Researcher: The target is a phytase-like domain-containing protein from an unclassified Rhodobacter.

Target sequence: MTDKTIILGFCVGLAGTGAALAGNFTPPLGCKAFLTVQTLECHVSHHYTCMGDAKGDQWRADFDAEGIFYLSRIDTEGQWLESQDFFPPSVQLLDANPVDPASFTELLSGVDSFDFNLTKDNGEETRVTGFDQLTGADLTIDGVSLKETNFSFYETDRSGKLLRQAVGTEFISPKWRMFFSGPSKWNFGDDEWIAVEDRPIKFLEPSDNGFLSNKPLFGCNAVKAQFLIPTDTTEAQSHDNL

Starting minibinder: MSFPSFGGGRFNFDPNDPPEEIERLKSIIKRELINAFGKDLRDFDDEDIEDARRMIFRDFGLDISDEPREFIKILAE

Modelled complex:
Amino acid sequence: MTDKTIILGFCVGLAGTGAALAGNFTPPLGCKAFLTVQTLECHVSHHYTCMGDAKGDQWRADFDAEGIFYLSRIDTEGQWLESQDFFPPSVQLLDANPVDPASFTELLSGVDSFDFNLTKDNGEETRVTGFDQLTGADLTIDGVSLKETNFSFYETDRSGKLLRQAVGTEFISPKWRMFFSGPSKWNFGDDEWIAVEDRPIKFLEPSDNGFLSNKPLFGCNAVKAQFLIPTDTTEAQSHDNL
Amino acid sequence: MSFPSFGGGRFNFDPNDPPEEIERLKSIIKRELINAFGKDLRDFDDEDIEDARRMIFRDFGLDISDEPREFIKILAE
């Protein structure tokens, strides 16, 4: 197991204030960022490559309004080599010898099926099965040429219990060999589906304003959960007040 | 397929939603917390509560920062 610790640098001492909580992303030592993507749902991602990784490997660091929340590495075929969650902390790695490895190359030819296992650092194993398929539609977002895909997948635990599944649309870049979210719906083992839309809005390269900014810009509207806390009943106003 | 961070998976909540939709949301959040933490919500210490607050913000777009431990207690019921 690779226990790489990626030191996520923050630009301490740059033009930060108490209101400038995001700062700029500093890639780890030996790494170089090449793309920042602003997406819906109040997220920004930084993509970078590192010396010493296999050729074609790339990292994605995902930020919300409160900071980094996810870190992932894929290879040139889009296999999910490694991911790190932070809340609570965990590391998940791709198992050796997938039954059907993900293949960006096969997807570019029309359809790619996949069947692979992941193992968390606590020993939990999951199986991911599904497919990606070109729809034949092309589109441009922020001047970037993308291909539309449909996808479907299941993730199950060791006993075969469904942990999650999703169907929907993604957009892929042949230039960067990346996937970007489109409209999708998700199921977490009950009978209900959750609609998700966090598509890319801006693609920022090294010469662009906003490259490396950790501040998400689009769809930043978190909802307070006060309606679940009983103290709200003491603040109710009478009808005759209004 | 991109590995889904799922940090954009938000419910469109309203305090006026029917009670059954609110209970469904609570059930989903509870299940996801148990899966991520591997333990009963009643056993969450202060660090677990802060991680849960952060995860709920990330995954559901809900800000529970006013009363995070009380929110988790309600879910555990």

All structures and binding effects here are computed predictions, not measurements.

The first round makes M1D and P4D in the binder. What happens?

Modeller: Binder Met1 lies against target Trp80, Phe114, Phe151 and Phe153, and binder Pro4 against target Trp80, Arg164 and Trp186. The variant is a comparable predicted binder, so the starting design remains the reference. Asp1 only grazes the target, while Asp4 forms a salt bridge with target Arg60, possibly offsetting the lost aromatic packing.

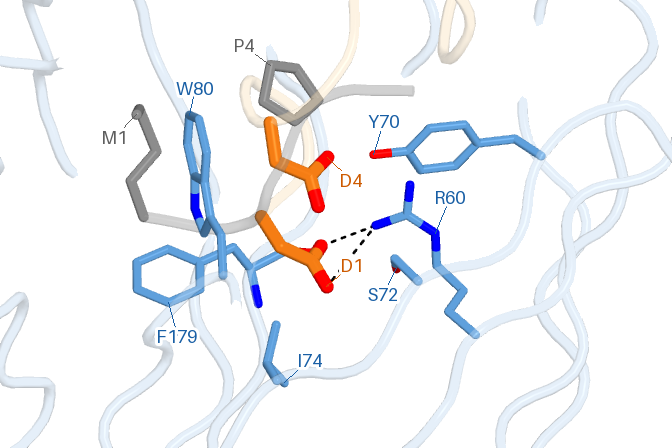
M1D and P4D, with the old binder overlaid on the new pose, show old side chains in gray, new ones in orange, and target residues including Arg60 and Trp80 in blue. Throughout, dashed lines are the polar contacts of just the one model drawn; a bond that most other predictions lack is treated as absent in the text.

Researcher: What about S5M with R24H?

Modeller: The binder's loop residue Ser5 touches target Tyr70, and its first-helix Arg24 touches target Glu192. Predicted binding is about unchanged, and neither edit is kept. Met5 also reaches target Asp62 and Phe69, and His24 hydrogen-bonds to Glu192, but binder Phe3 loses its backbone bond to target Arg60, perhaps cancelling the gains.

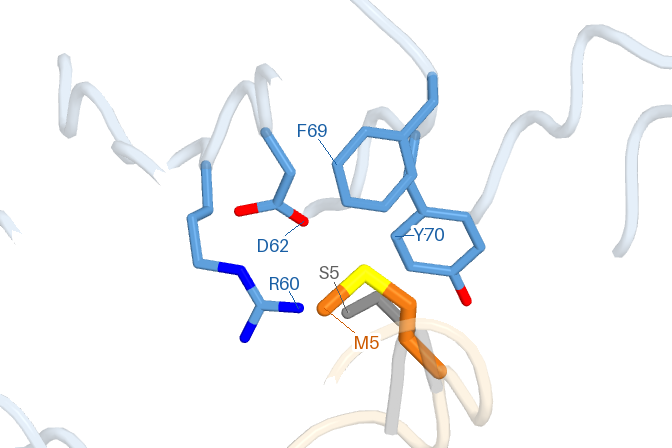
S5M is shown with target Asp62, Phe69 and Tyr70.

Researcher: And K26S with D63A?

Modeller: Binder Lys26 rests on target Leu228, and binder Asp63 pairs with target Lys224. This is an equivalent predicted binder, leaving the reference in place. Both contacts disappear, but Ala63 retains backbone hydrogen bonds to target Val223 and Ala225, suggesting that the backbone matters more here than the charge.

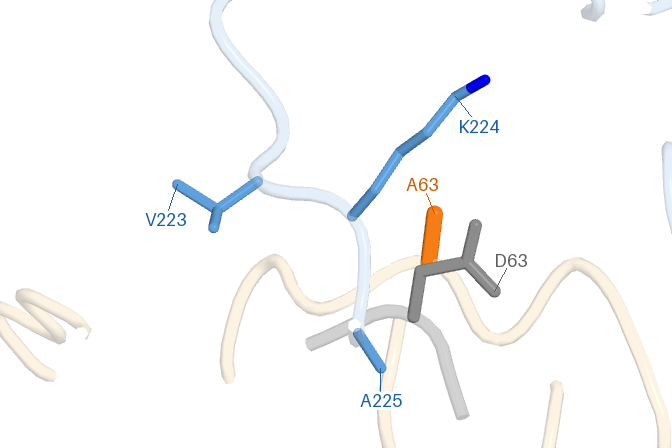
D63A appears beside target Val223, Lys224 and Ala225.

Researcher: How do R10Y and I74T fare?

Modeller: The binder's loop residue Arg10 forms a salt bridge with target Glu41, and its third-helix Ile74 meets target Ile229. The result is neither a better nor a poorer predicted binder, and is set aside. Tyr10 lies against target Glu41, Cys42 and Ala222, and Thr74 against target Pro230, apparently an even trade.

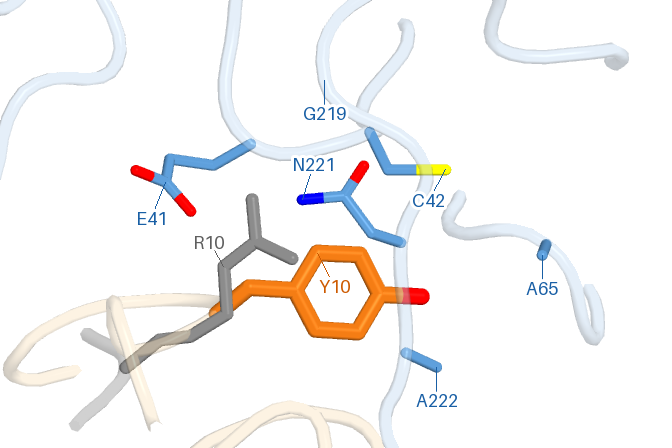
R10Y is drawn with target Glu41, Cys42 and Ala222.

Researcher: What do F3Y and R10I do?

Modeller: Binder Phe3 sits against target Tyr70, Trp80 and Ser83, while Arg10 has its salt bridge. Predicted binding stays level, so the reference stands. Tyr3 hydrogen-bonds to Ser83, and Ile10 exchanges its polar contacts for packing against target Ile194. Position 10 seems to tolerate different chemistries.

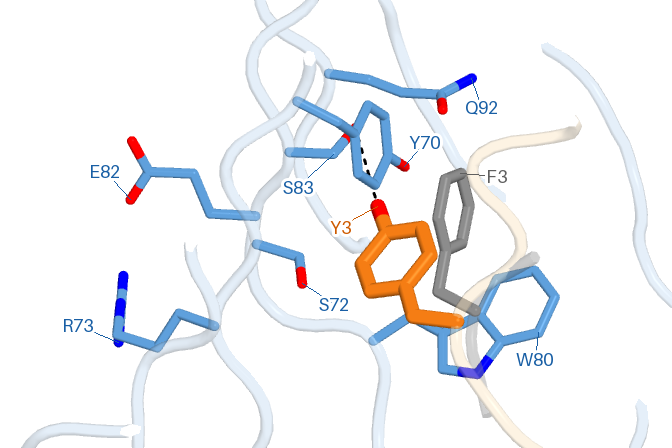
F3Y sits among target Tyr70, Trp80 and Ser83.

Researcher: What about S2I with G61N?

Modeller: Both are in binder loops: Ser2 touches target Phe179, and Gly61 pairs backbones with target Val223. This is a better predicted binder and becomes the reference. Ile2 extends its packing to target Arg60 and Glu170, with a backbone bond to the latter. Asn61 keeps the pairing and adds contact with target Ala222. Fuller packing probably helps, though neither edit is tested alone.

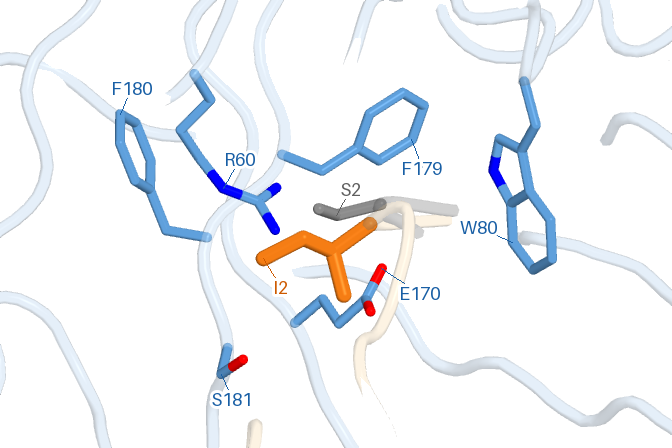
S2I is shown with target Arg60, Glu170 and Phe179.

Researcher: And D17N with D51Y?

Modeller: Binder Asp17 has no lasting target contact, while Asp51, in the second helix, touches target Phe87. A similar predicted binder results, and neither edit carries forward. Asn17 stays free, and Tyr51 spreads across target Phe87, Pro88 and Pro89, without evident benefit.

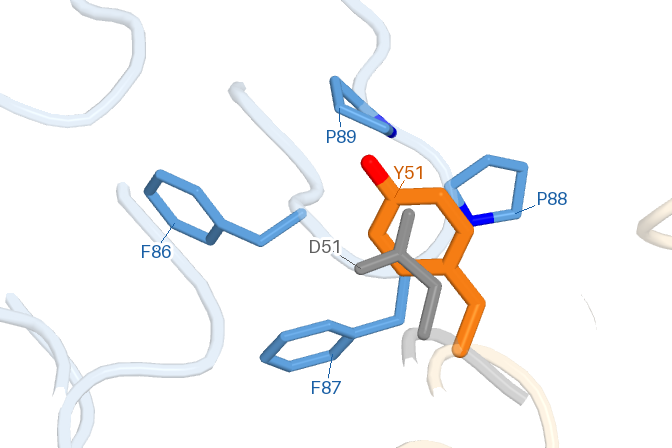
D51Y lies beside target Phe87, Pro88 and Pro89.

Researcher: What if D51Y comes with I74E?

Modeller: Binder Asp51 again starts on target Phe87, and binder Ile74 on target Ile229 and Pro230. Predicted binding hardly moves, so the reference stays. Tyr51 covers the same patch as before, while Glu74 retains only Pro230. Neither position appears very selective.

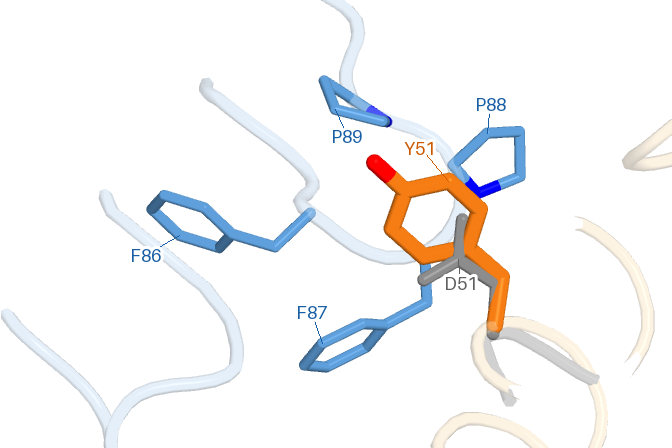
D51Y is drawn against target Phe86 through Pro89.

Researcher: How about F37L and E67V?

Modeller: The binder's first-helix Phe37 rests on target Pro88, and its loop residue Glu67 brushes target Ile229. The variant is a far poorer predicted binder and is dropped. It cannot be placed reliably on the target, so its contacts are unknown. Aromatic rings stack well on proline, and losing that may hurt, but E67V could contribute.

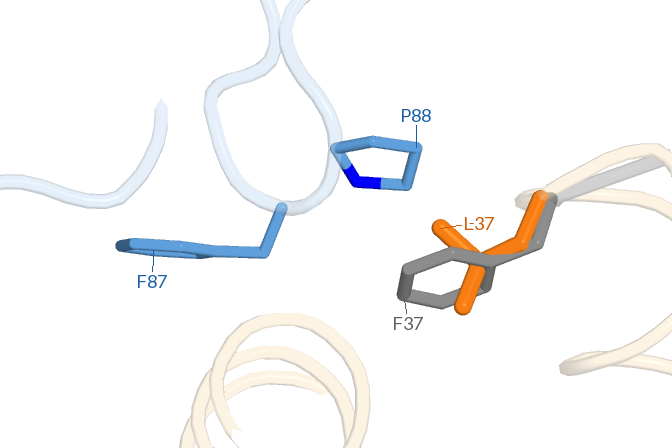
F37L, with the variant overlaid on the earlier pose, appears near target Phe87 and Pro88.

Researcher: And M1D together with F37L?

Modeller: Binder Met1 occupies the aromatic pocket around target Trp80, and binder Phe37 covers target Pro88. This pair gives a poorer predicted binder, also dropped. The pose shifts, neither new residue holds a contact, and binder Ile2 lets go of target Arg60 and Glu170. Aspartate should suit that pocket badly, yet M1D is tolerated alongside P4D, so context or the missing ring may matter more.

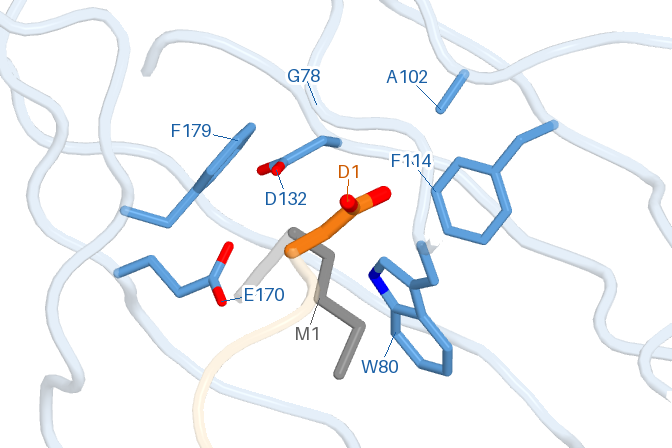
M1D is shown with target Trp80, Phe114 and Asp132.

Researcher: What comes of N16S and E32F?

Modeller: In the reference, neither the binder's loop residue Asn16 nor its first-helix Glu32 contacts the target consistently. The edits yield a better predicted binder, the new reference. Ser16 remains free, while Phe32 packs against target Phe188. The backbones of binder Phe6 and Arg10 also gain bonds to target Arg164 and Asp198, respectively. Aromatic packing is a plausible cause, though E32F is not isolated.

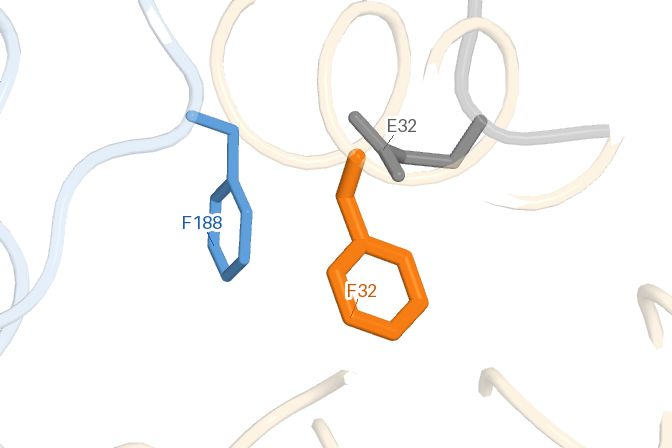
E32F appears beside target Phe188.

Researcher: What about M1R with F37Y?

Modeller: Binder Met1 still fills its pocket, and binder Phe37 lies on target Pro88. A far poorer predicted binder results, so the reference holds. Arg1 forms a salt bridge with target Asp132 but loses target Phe151, while Tyr37 still touches Pro88. Burying a charge or an added hydroxyl may cost more than the new bonds repay.

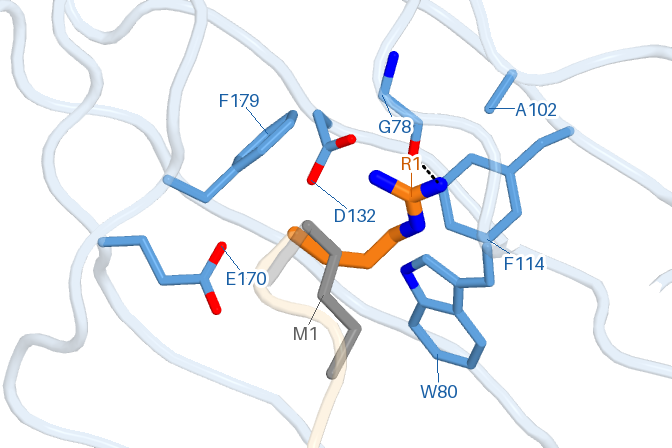
M1R is drawn with target Trp80, Asp132 and Glu170.

Researcher: And I28V with F37Y?

Modeller: The binder's first-helix Ile28 touches target Glu192 and Ile194, and its Phe37 touches target Pro88. This is a poorer predicted binder and is not kept. Both new residues retain those partners, so their contacts do not explain the result. Elsewhere, packing is lost between binder Asn35 and target Leu163, and between binder Leu62 and target Phe227, suggesting a looser fit.

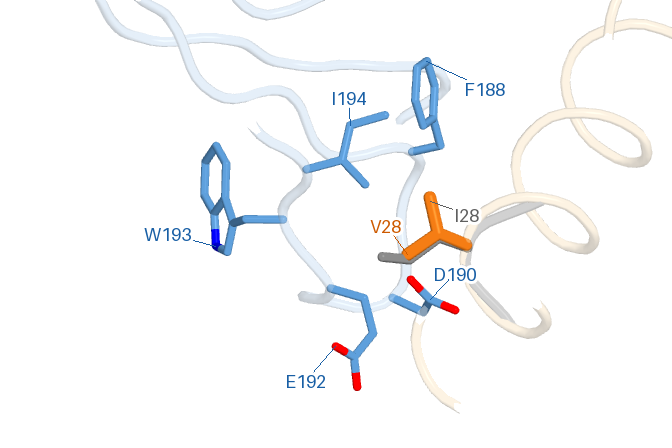
I28V sits near target Glu192 and Ile194.

Researcher: How does the round with R10F and F37K go?

Modeller: Binder Arg10 now touches target Glu41 and bonds through its backbone to target Asp198; binder Phe37 remains on target Pro88. The variant is a poorer predicted binder, leaving the reference unchanged. Phe10 moves onto target Trp186, Phe188, Ile194 and Val196, while binder Phe6 and Phe11 lose packing there, so it may be displacing its neighbours. Lys37 reaches Pro88 but offers no ring.

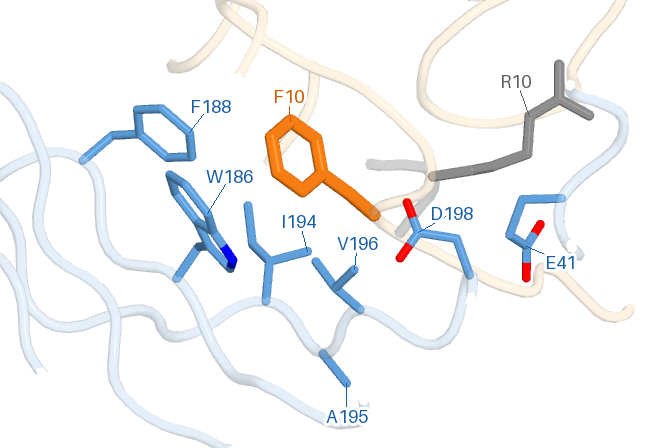
R10F is shown with target Trp186, Phe188, Ile194 and Val196.

Researcher: What do F13A and F60M do?

Modeller: The binder's loop residue Phe13 meets target Phe227, and its second-helix Phe60 meets target Ile194. The edits make a far poorer predicted binder and are discarded. Ala13 still touches Phe227, but Met60 has no stable partner, and binder Phe11 leaves target Trp186 and Phe188. One or both original rings may brace the binder's long loop.

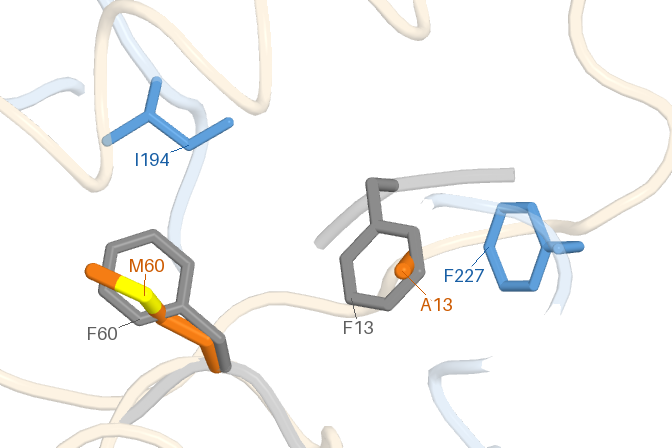
F13A and F60M appear with target Ile194 and Phe227.

Researcher: And G9T with N35F?

Modeller: The binder's loop residue Gly9 skims target His43, Val196 and Asp198. Its first-helix Asn35 hydrogen-bonds to target Lys161 and the backbones of target Leu163 and Phe188. This is a far poorer predicted binder, and the reference stays. Thr9 touches target Trp186 and Val196, while binder Phe11 loses Trp186. Phe35 keeps only packing against Leu163. Lost hydrogen bonds, a crowded loop or both could be responsible.

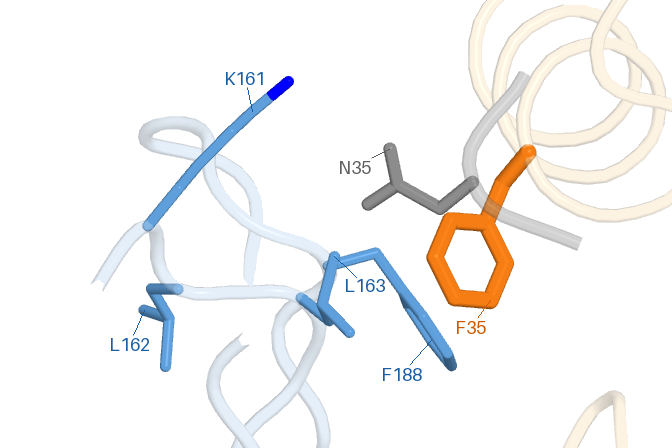
N35F is drawn with target Lys161, Leu163 and Phe188.

Researcher: Which design is best overall?

Modeller: The reference carrying S2I, N16S, E32F and G61N. It is a far better predicted binder than the start, with a confidently modelled interface.

Final sequence: MIFPSFGGGRFNFDPSDPPEEIERLKSIIKRFLINAFGKDLRDFDDEDIEDARRMIFRDFNLDISDEPREFIKILAE

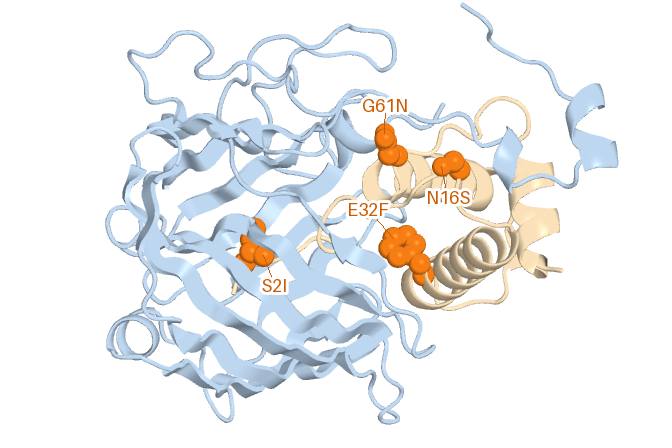
The final complex shows the target in pale blue, the binder in pale orange and the changed side chains as orange spheres.

Researcher: What does this target want from a binder?

Modeller: The predictions favor hydrophobic side chains at the binder's start, with Met1 in the target's Trp80 pocket and Ile2 against target Phe179. They also favor aromatic binder residues: Phe6, Phe11 and Phe32 around target Phe188, Phe13 on target Phe227, Phe37 on target Pro88, and Phe60 on target Ile194.

On the polar side, the preferred binder keeps Asn35 as a hydrogen-bonding residue and pairs its backbone at 61 and 63 with target Val223 and Ala225. Its Arg53 and Arg54 meet the acidic patch at target Asp64 and Glu66, though no round tests them. Binder positions 26, 51, 63 and 74 appear tolerant of side-chain changes.

The predictions argue most consistently against replacing binder Phe37. They also suggest avoiding charge at position 1, added bulk at 9 and 35, and ring removal at 13 and 60. Because every edit comes paired, these preferences for individual positions remain inferences.